# A nanobody against a DUF1659 protein

A lone tryptophan sits in a loop of the target, a DUF1659 domain-containing protein from Desulfitobacterium hafniense. It shares the binding site with a leucine-rich helix and strands bearing aromatic and basic side chains.

Target sequence: MTVISTPLVTEMILRYQTGMVNGSPVIRQKSISWLKTDTADEDIYEVAVALFELLDYPLISVTRNNRFELIEE

Starting nanobody: QVQLQESGGGLVQAGGSLRLSCAVSGSIDRILGMGWYRQAPGKQREFVASILFGEDINYRDSVKGRFTISRDNAKNTVYLQMNSLKPEDTAVYYCNARVLSLGSIPRLDNYWGQGTQVTVSS

Predicted starting complex, target first:
Amino acid sequence: MTVISTPLVTEMILRYQTGMVNGSPVIRQKSISWLKTDTADEDIYEVAVALFELLDYPLISVTRNNRFELIEE
Amino acid sequence: QVQLQESGGGLVQAGGSLRLSCAVSGSIDRILGMGWYRQAPGKQREFVASILFGEDINYRDSVKGRFTISRDNAKNTVYLQMNSLKPEDTAVYYCNARVLSLGSIPRLDNYWGQGTQVTVSS
């Protein structure tokens, strides 16, 4: 039995701070799922940094999620 | 390519109001954010207001409660309602769009309008 892993979706998940409530940061999360599955991590990161450039929202983290389909050959 | 056209600037007395409009046109891949910036003579361009991902609104502290940013998706237009204007609000106001271009290498591009003058007299 041979199983092949096929890429389906690559997305970036951005977490950023939009404010403070009672001294606690308000964190928002947004997923961008239009990325090609072979996009480089460096390019993903550069887009995220550029998106938050000149905004007053601190970017907390950039996460890459990849989804694969497993198929028996 | 994206083009931005601002309108609505002018001369107003302190305490008055103006509404700026920014119409977006052209080949639009994905707009991730839109906002307003301003630049007074001899100063750096500064942030005024933004809408990120169509839902997260932020303001410069000095304009909170006086300015309101909004978007009309049917018209591809973003607005800045400016109330209780002060002489310190005098500047050229610029509309900005943050566009994700998808291809072999994704890129974030910033597009700017030509600006509209706002002058607040005392």

All structures and binding changes here come from computation, with nothing measured in the lab. Numbering runs sequentially along each chain, not by an antibody scheme. Each trial makes replacements in the reference, the best binder so far.

## The tryptophan loop and neighbouring strands

Q: What does R30Y+L102W+G103Q+L108W do?

A: Predicted affinity decreases sharply. In the reference, binder R30 in CDR1 and L102 in CDR3 lean on target W34, while binder L108 meets the helix. All four new side chains are bulky, so crowding is plausible, but the model gives no reliable arrangement to check.

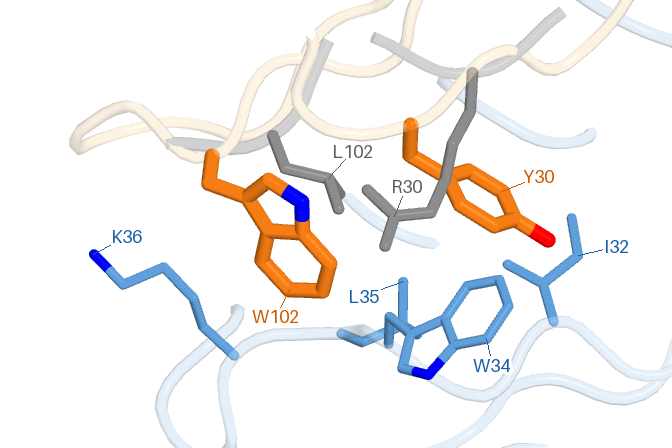
L102W and R30Y are shown near target W34 and K36, with old side chains gray, new ones orange and target residues blue. The close-ups each come from a single predicted structure, whose polar contacts are dashed; only those that persist from model to model count as bonds in the text.

Q: How does L32F+I57L+N58D+L102F fare?

A: It is predicted to destabilize the complex greatly. Two leucines touching target W34 become larger, stiffer rings, and binder position 58, beside target Y57, gains a charge. The binder's placement is too uncertain to reveal a cause.

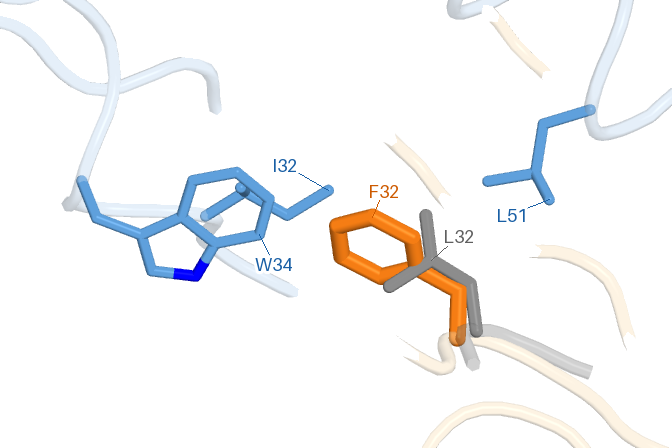
L32F is shown with target I32, W34 and L51.

Q: What follows from F53I+D56V in CDR2?

A: Predicted affinity decreases steeply. Binder F53 originally covers target Y16, K30, I32 and L51, while binder D56 hydrogen-bonds to target Y16 and forms a salt bridge with R28. Valine can make neither bond, a possible explanation, though the new contacts cannot be modelled reliably.

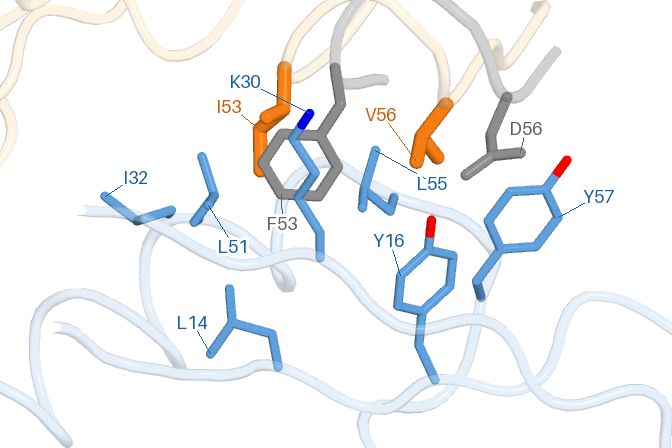
F53I and D56V appear with target Y16, K30 and Y57.

Q: What about F53L+R98Y+L102N+L108I?

A: Predicted affinity decreases. Binder L53 still reaches target L51 but leaves Y16 and I32. Binder Y98 lacks arginine's hydrogen bond to the target E53 backbone, and N102 gives up target W34, while I108 keeps its helix contacts. The cost may be shared.

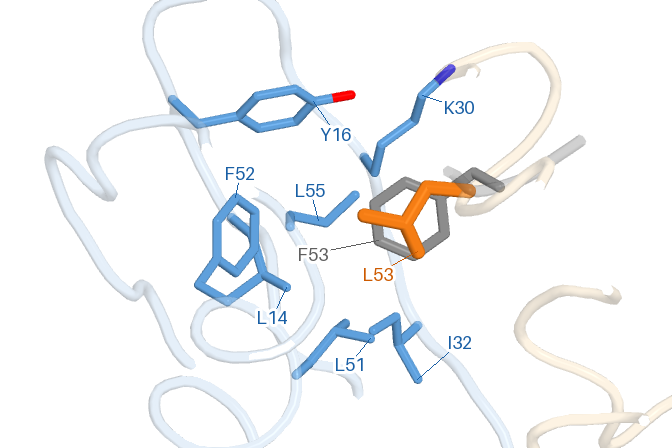
F53L is drawn among target Y16, K30, I32 and L51.

Q: How does S50L+F53T+I57F+G103N compare?

A: The set is predicted to destabilize the complex. Binder T53 trades broad aromatic contact for hydrogen bonds to target K30, and position 57 loses its backbone bond to target Y57. New contacts from binder L50 to the helix and N103 to target K36 apparently do not compensate.

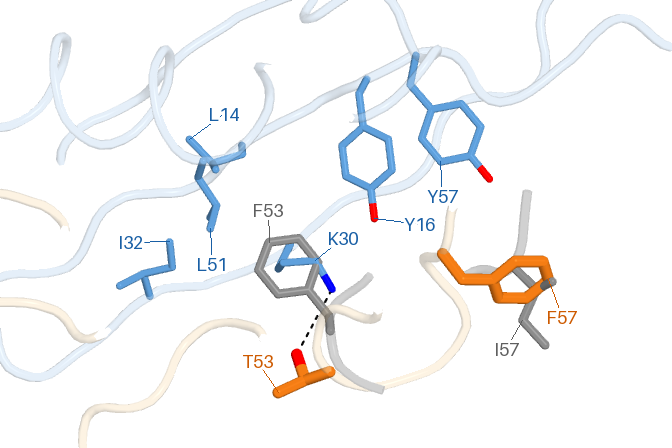
F53T and I57F are shown with target Y16, K30 and Y57.

## The helix and its flanks

Q: What is the effect of E55D+R98M?

A: Predicted affinity is essentially unchanged, and the reference stays. Binder M98 preserves contact with target L51 and L55 without bonding to the E53 backbone, suggesting that arginine's charged tip is dispensable. Binder position 55 contributes little contact in either form.

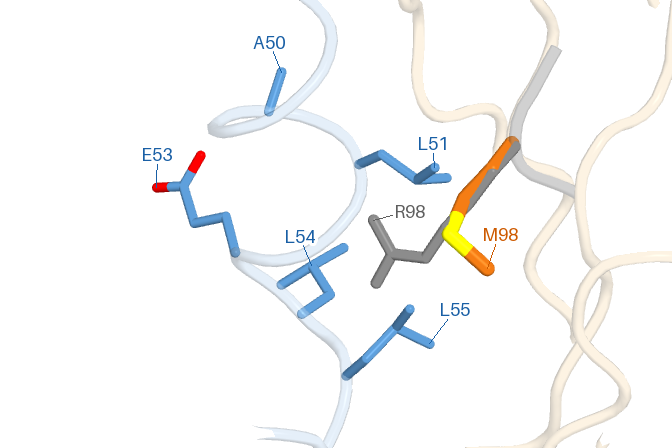
R98M appears beside target L51, E53 and L55.

Q: And S104R+P106L in CDR3?

A: Predicted affinity holds about level, so neither is kept. Binder L106 retains proline's contacts with target L35, T39, D43 and V47 and adds I44, but binder L102 and I105 lose contacts nearby. Position 104 only grazes target K36 either way.

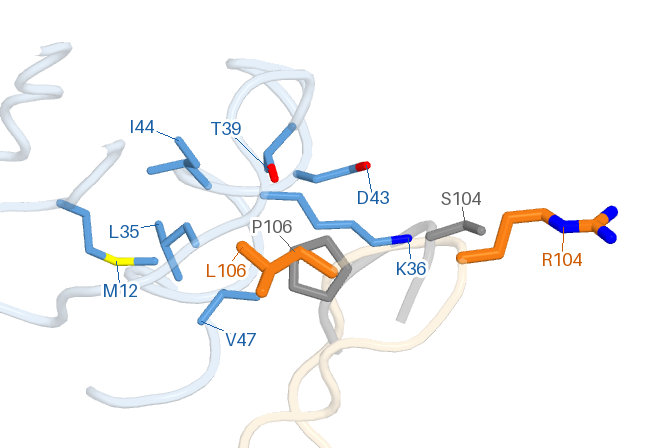
P106L and S104R are drawn with target L35, K36, I44 and V47.

Q: What happens with R98V+L108I?

A: There is a large decrease in predicted affinity. Binder V98 exchanges target L55 for L54 and loses the E53 backbone bond, while binder I108 adds target V47. Both new side chains branch near the backbone and might strain CDR3, but the contacts alone do not explain so large a drop.

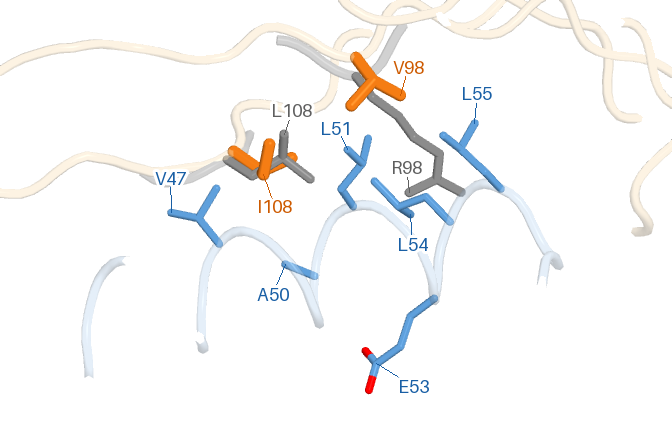
R98V and L108I are shown along target V47, L51, L54 and L55.

Q: Where does R30T+L52F lead?

A: The pair is predicted to destabilize the complex severely. Binder L52 nestles among target Y16, L51, F52, L55 and Y57, whereas phenylalanine reaches only the leucines, suggesting a poor fit for the ring. Binder T30 also loses target W34, so the cause is not isolated.

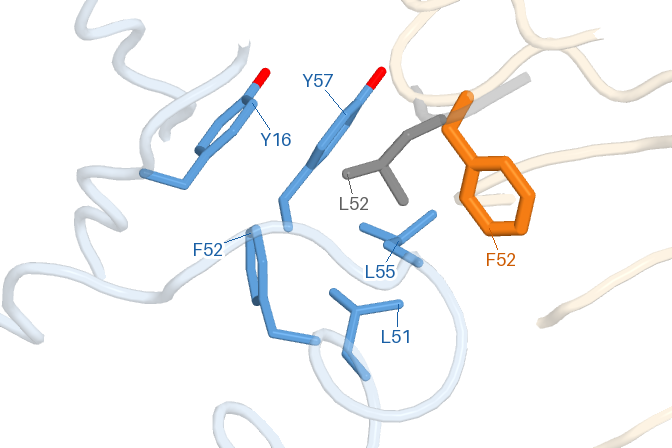
L52F appears among target Y16, L51, F52, L55 and Y57.

Q: What does R98G+L102Q+S104P+P106L bring?

A: Predicted affinity increases, and this becomes the reference. Where leucine rested against target W34, binder Q102 hydrogen-bonds to the W34 and K36 backbone, a natural role for an amide. Binder L106 again reaches target I44. G98 gives up most helix contact and P104 has no lasting partner, though both could reshape CDR3. No single replacement can take the credit.

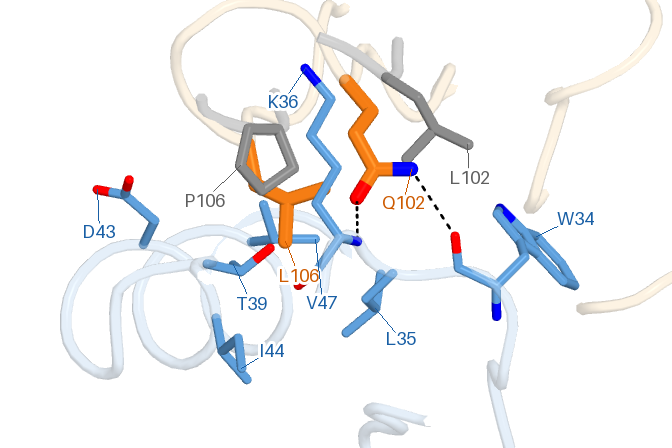
P106L and L102Q are shown with target W34, K36, I44 and V47.

Q: How does E55F+N58I+N96S+L106M perform?

A: It is predicted to destabilize the complex. Binder E55 now has salt bridges to target R28 and K30, which phenylalanine trades for nonpolar contacts as the binder shifts position. Binder I58 loses hydrogen bonds to target D56 and Y57, and S96 withdraws from target L54, while M106 keeps leucine's neighbours. The lost polar links may outweigh the added packing.

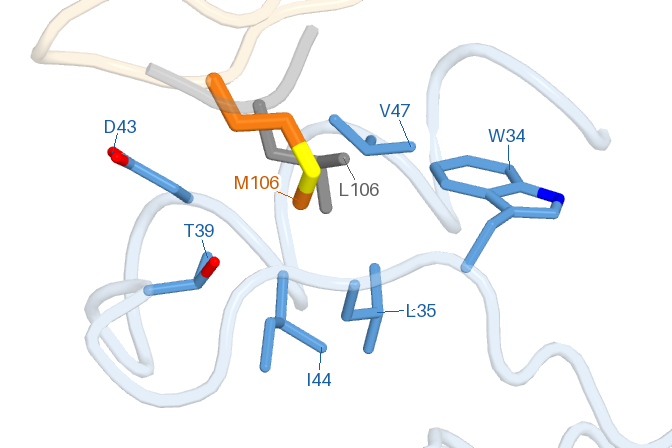
L106M is drawn with target L35, D43, I44 and V47.

## The basic patch and the rim

Q: What comes of G33S+F53D?

A: The pair is predicted to stabilize the complex and is carried forward. Binder S33 settles against target L55, which glycine hardly reached. Binder D53 surrenders the ring's hydrophobic contacts but forms a salt bridge with target K30. Charge pairing may supply what isoleucine, leucine and threonine could not, although S33 may also contribute.

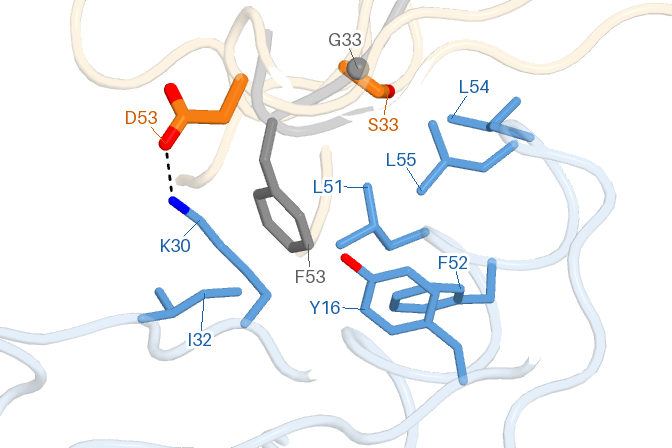
F53D and G33S appear with target K30, I32 and L55.

Q: What about S33A+D53F+L106A+N110S?

A: Predicted affinity decreases. Binder A33 still touches target L55, but F53 forfeits the salt bridge. Binder A106 has just a backbone bond to target D43 in place of leucine's packing, and S110 scarcely reaches target L54. Any of these losses could matter.

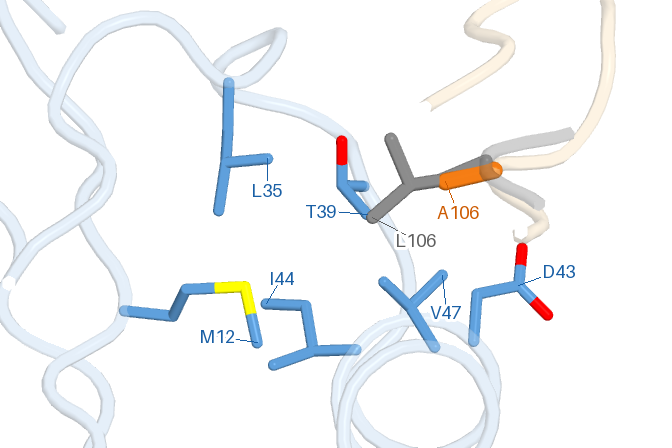
L106A is shown with target L35, D43, I44 and V47.

Q: How does I57T+N110A fare?

A: Predicted affinity increases, giving a new reference. Binder T57 keeps the backbone bond to target Y57, and A110 lies against target L54 as asparagine did. Alanine may suit that nonpolar neighbour, but the unchanged contacts do not explain the gain.

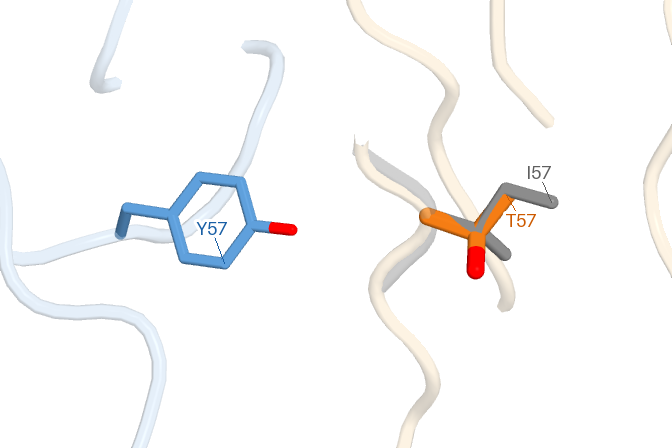
I57T is drawn beside target Y57.

Q: What does R30G+G54E+V99I+I105Y do?

A: Predicted affinity stays much the same, and the reference stands. Binder G30 loses arginine's bond to the target S33 backbone, while binder positions 54, 99 and 105 have little or no contact before or after. These peripheral sites appear tolerant.

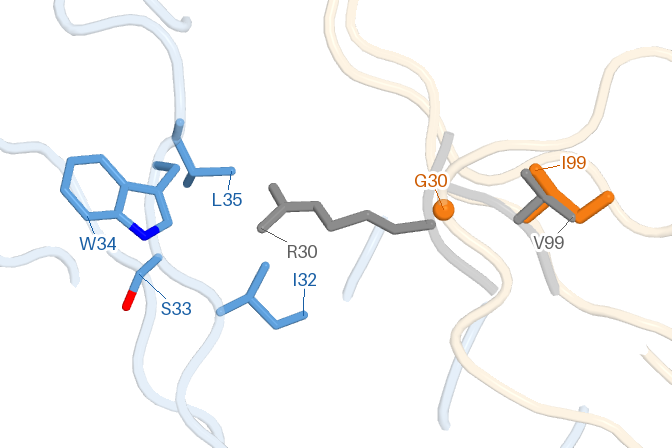
R30G and V99I appear with target S33 and W34.

Q: And R30E+N58Y?

A: This pair is predicted to destabilize the complex. Binder Y58 reaches target Y16 but abandons asparagine's bonds to the target L55 and D56 backbone, and binder S50 loses its bond there too. Binder E30 drops the link to target S33, a loss tolerated in the previous trial, which points toward position 58 or the new negative charge.

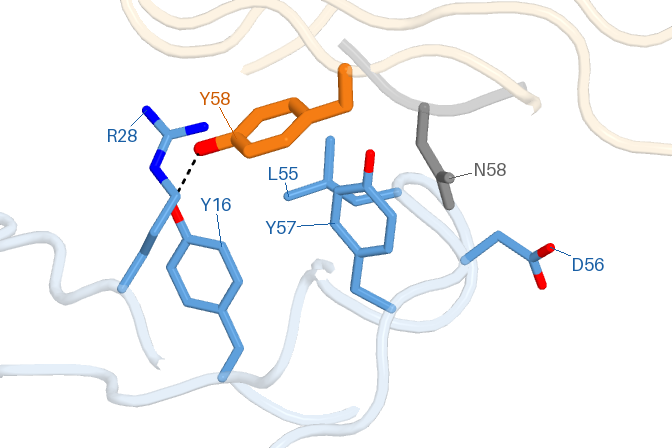
N58Y is shown with target Y16, L55, D56 and Y57.

## The ends of the helix

Q: What follows from S50F+L108F?

A: Predicted affinity decreases. Binder F50 adds contact with target Y57 but cannot make serine's hydrogen bond to the L55 backbone. Binder F108 adds target L54, yet binder L32 and S33 lose their helix contacts. The rings may prop the surfaces apart.

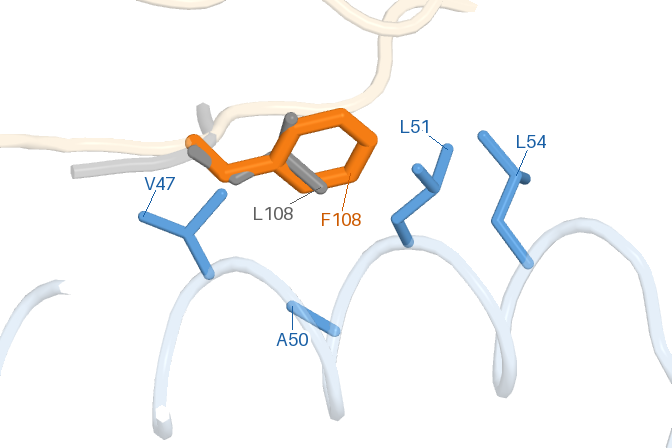
L108F is drawn along target V47, A50, L51 and L54.

Q: How does S33A+I105Y compare?

A: No clear change in affinity is predicted, and neither is kept. Binder A33 meets target L55 as serine does, and Y105, like isoleucine, only brushes target D43. The serine hydroxyl therefore seems unnecessary.

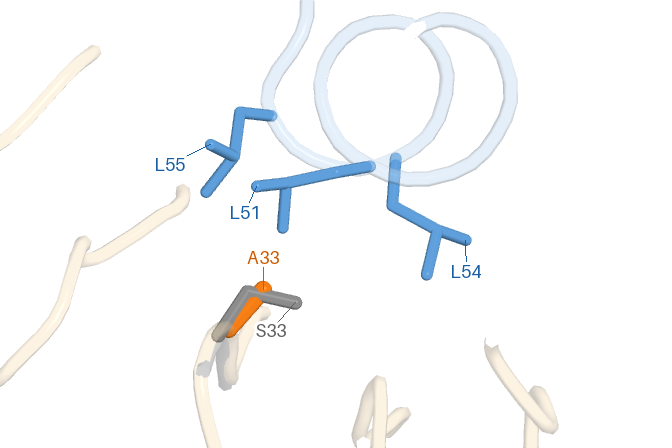
S33A appears near target L51, L54 and L55.

Q: What happens with D53R+L106Q?

A: Predicted affinity decreases. Binder R53 breaks the salt bridge and carries the same charge as target K30. Binder Q106 hydrogen-bonds to target K36 and T39 but leaves nonpolar I44 and V47, while binder Q102 loses its bond to target W34. Both replacements plausibly contribute.

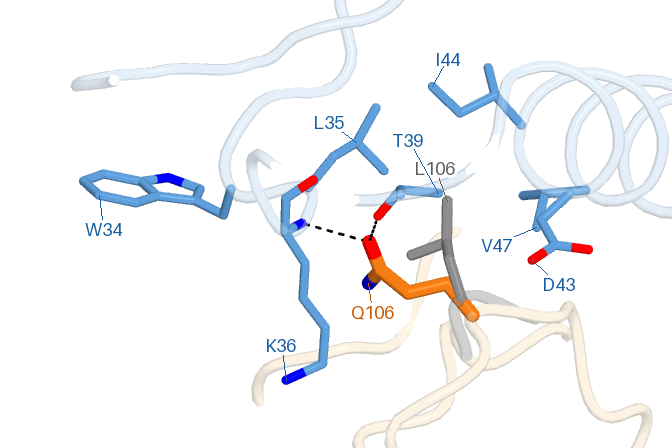
L106Q is shown with target K36, T39, I44 and V47.

## The whole interface

The best design carries G33S+F53D+I57T+R98G+L102Q+S104P+P106L+N110A, and its predicted affinity is far above that of the starting nanobody.

Final sequence: QVQLQESGGGLVQAGGSLRLSCAVSGSIDRILSMGWYRQAPGKQREFVASILDGEDTNYRDSVKGRFTISRDNAKNTVYLQMNSLKPEDTAVYYCNAGVLSQGPILRLDAYWGQGTQVTVSS

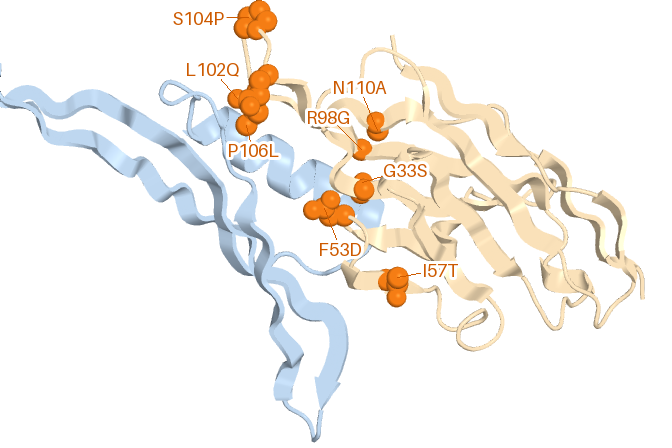
The final complex shows the target in pale blue and the binder in pale orange, with side chains that differ from the start as orange spheres.

The predictions favor moderately sized nonpolar side chains along the target helix: binder L106 by target I44 and V47, L108 by target A50 and L51, and L52 between target L55 and Y16. Small residues suit binder positions 33, 50 and 110.

Around this core, they favor acidic binder D53 and D56 opposite target K30 and R28, and hydrogen bonds from binder S50, N58 and Q102 to the target backbone. They disfavor aromatic rings at binder positions 50, 52 and 108, alanine or glutamine at 106, and removal of those polar anchors. Because every trial combines replacements, each preference remains an inference.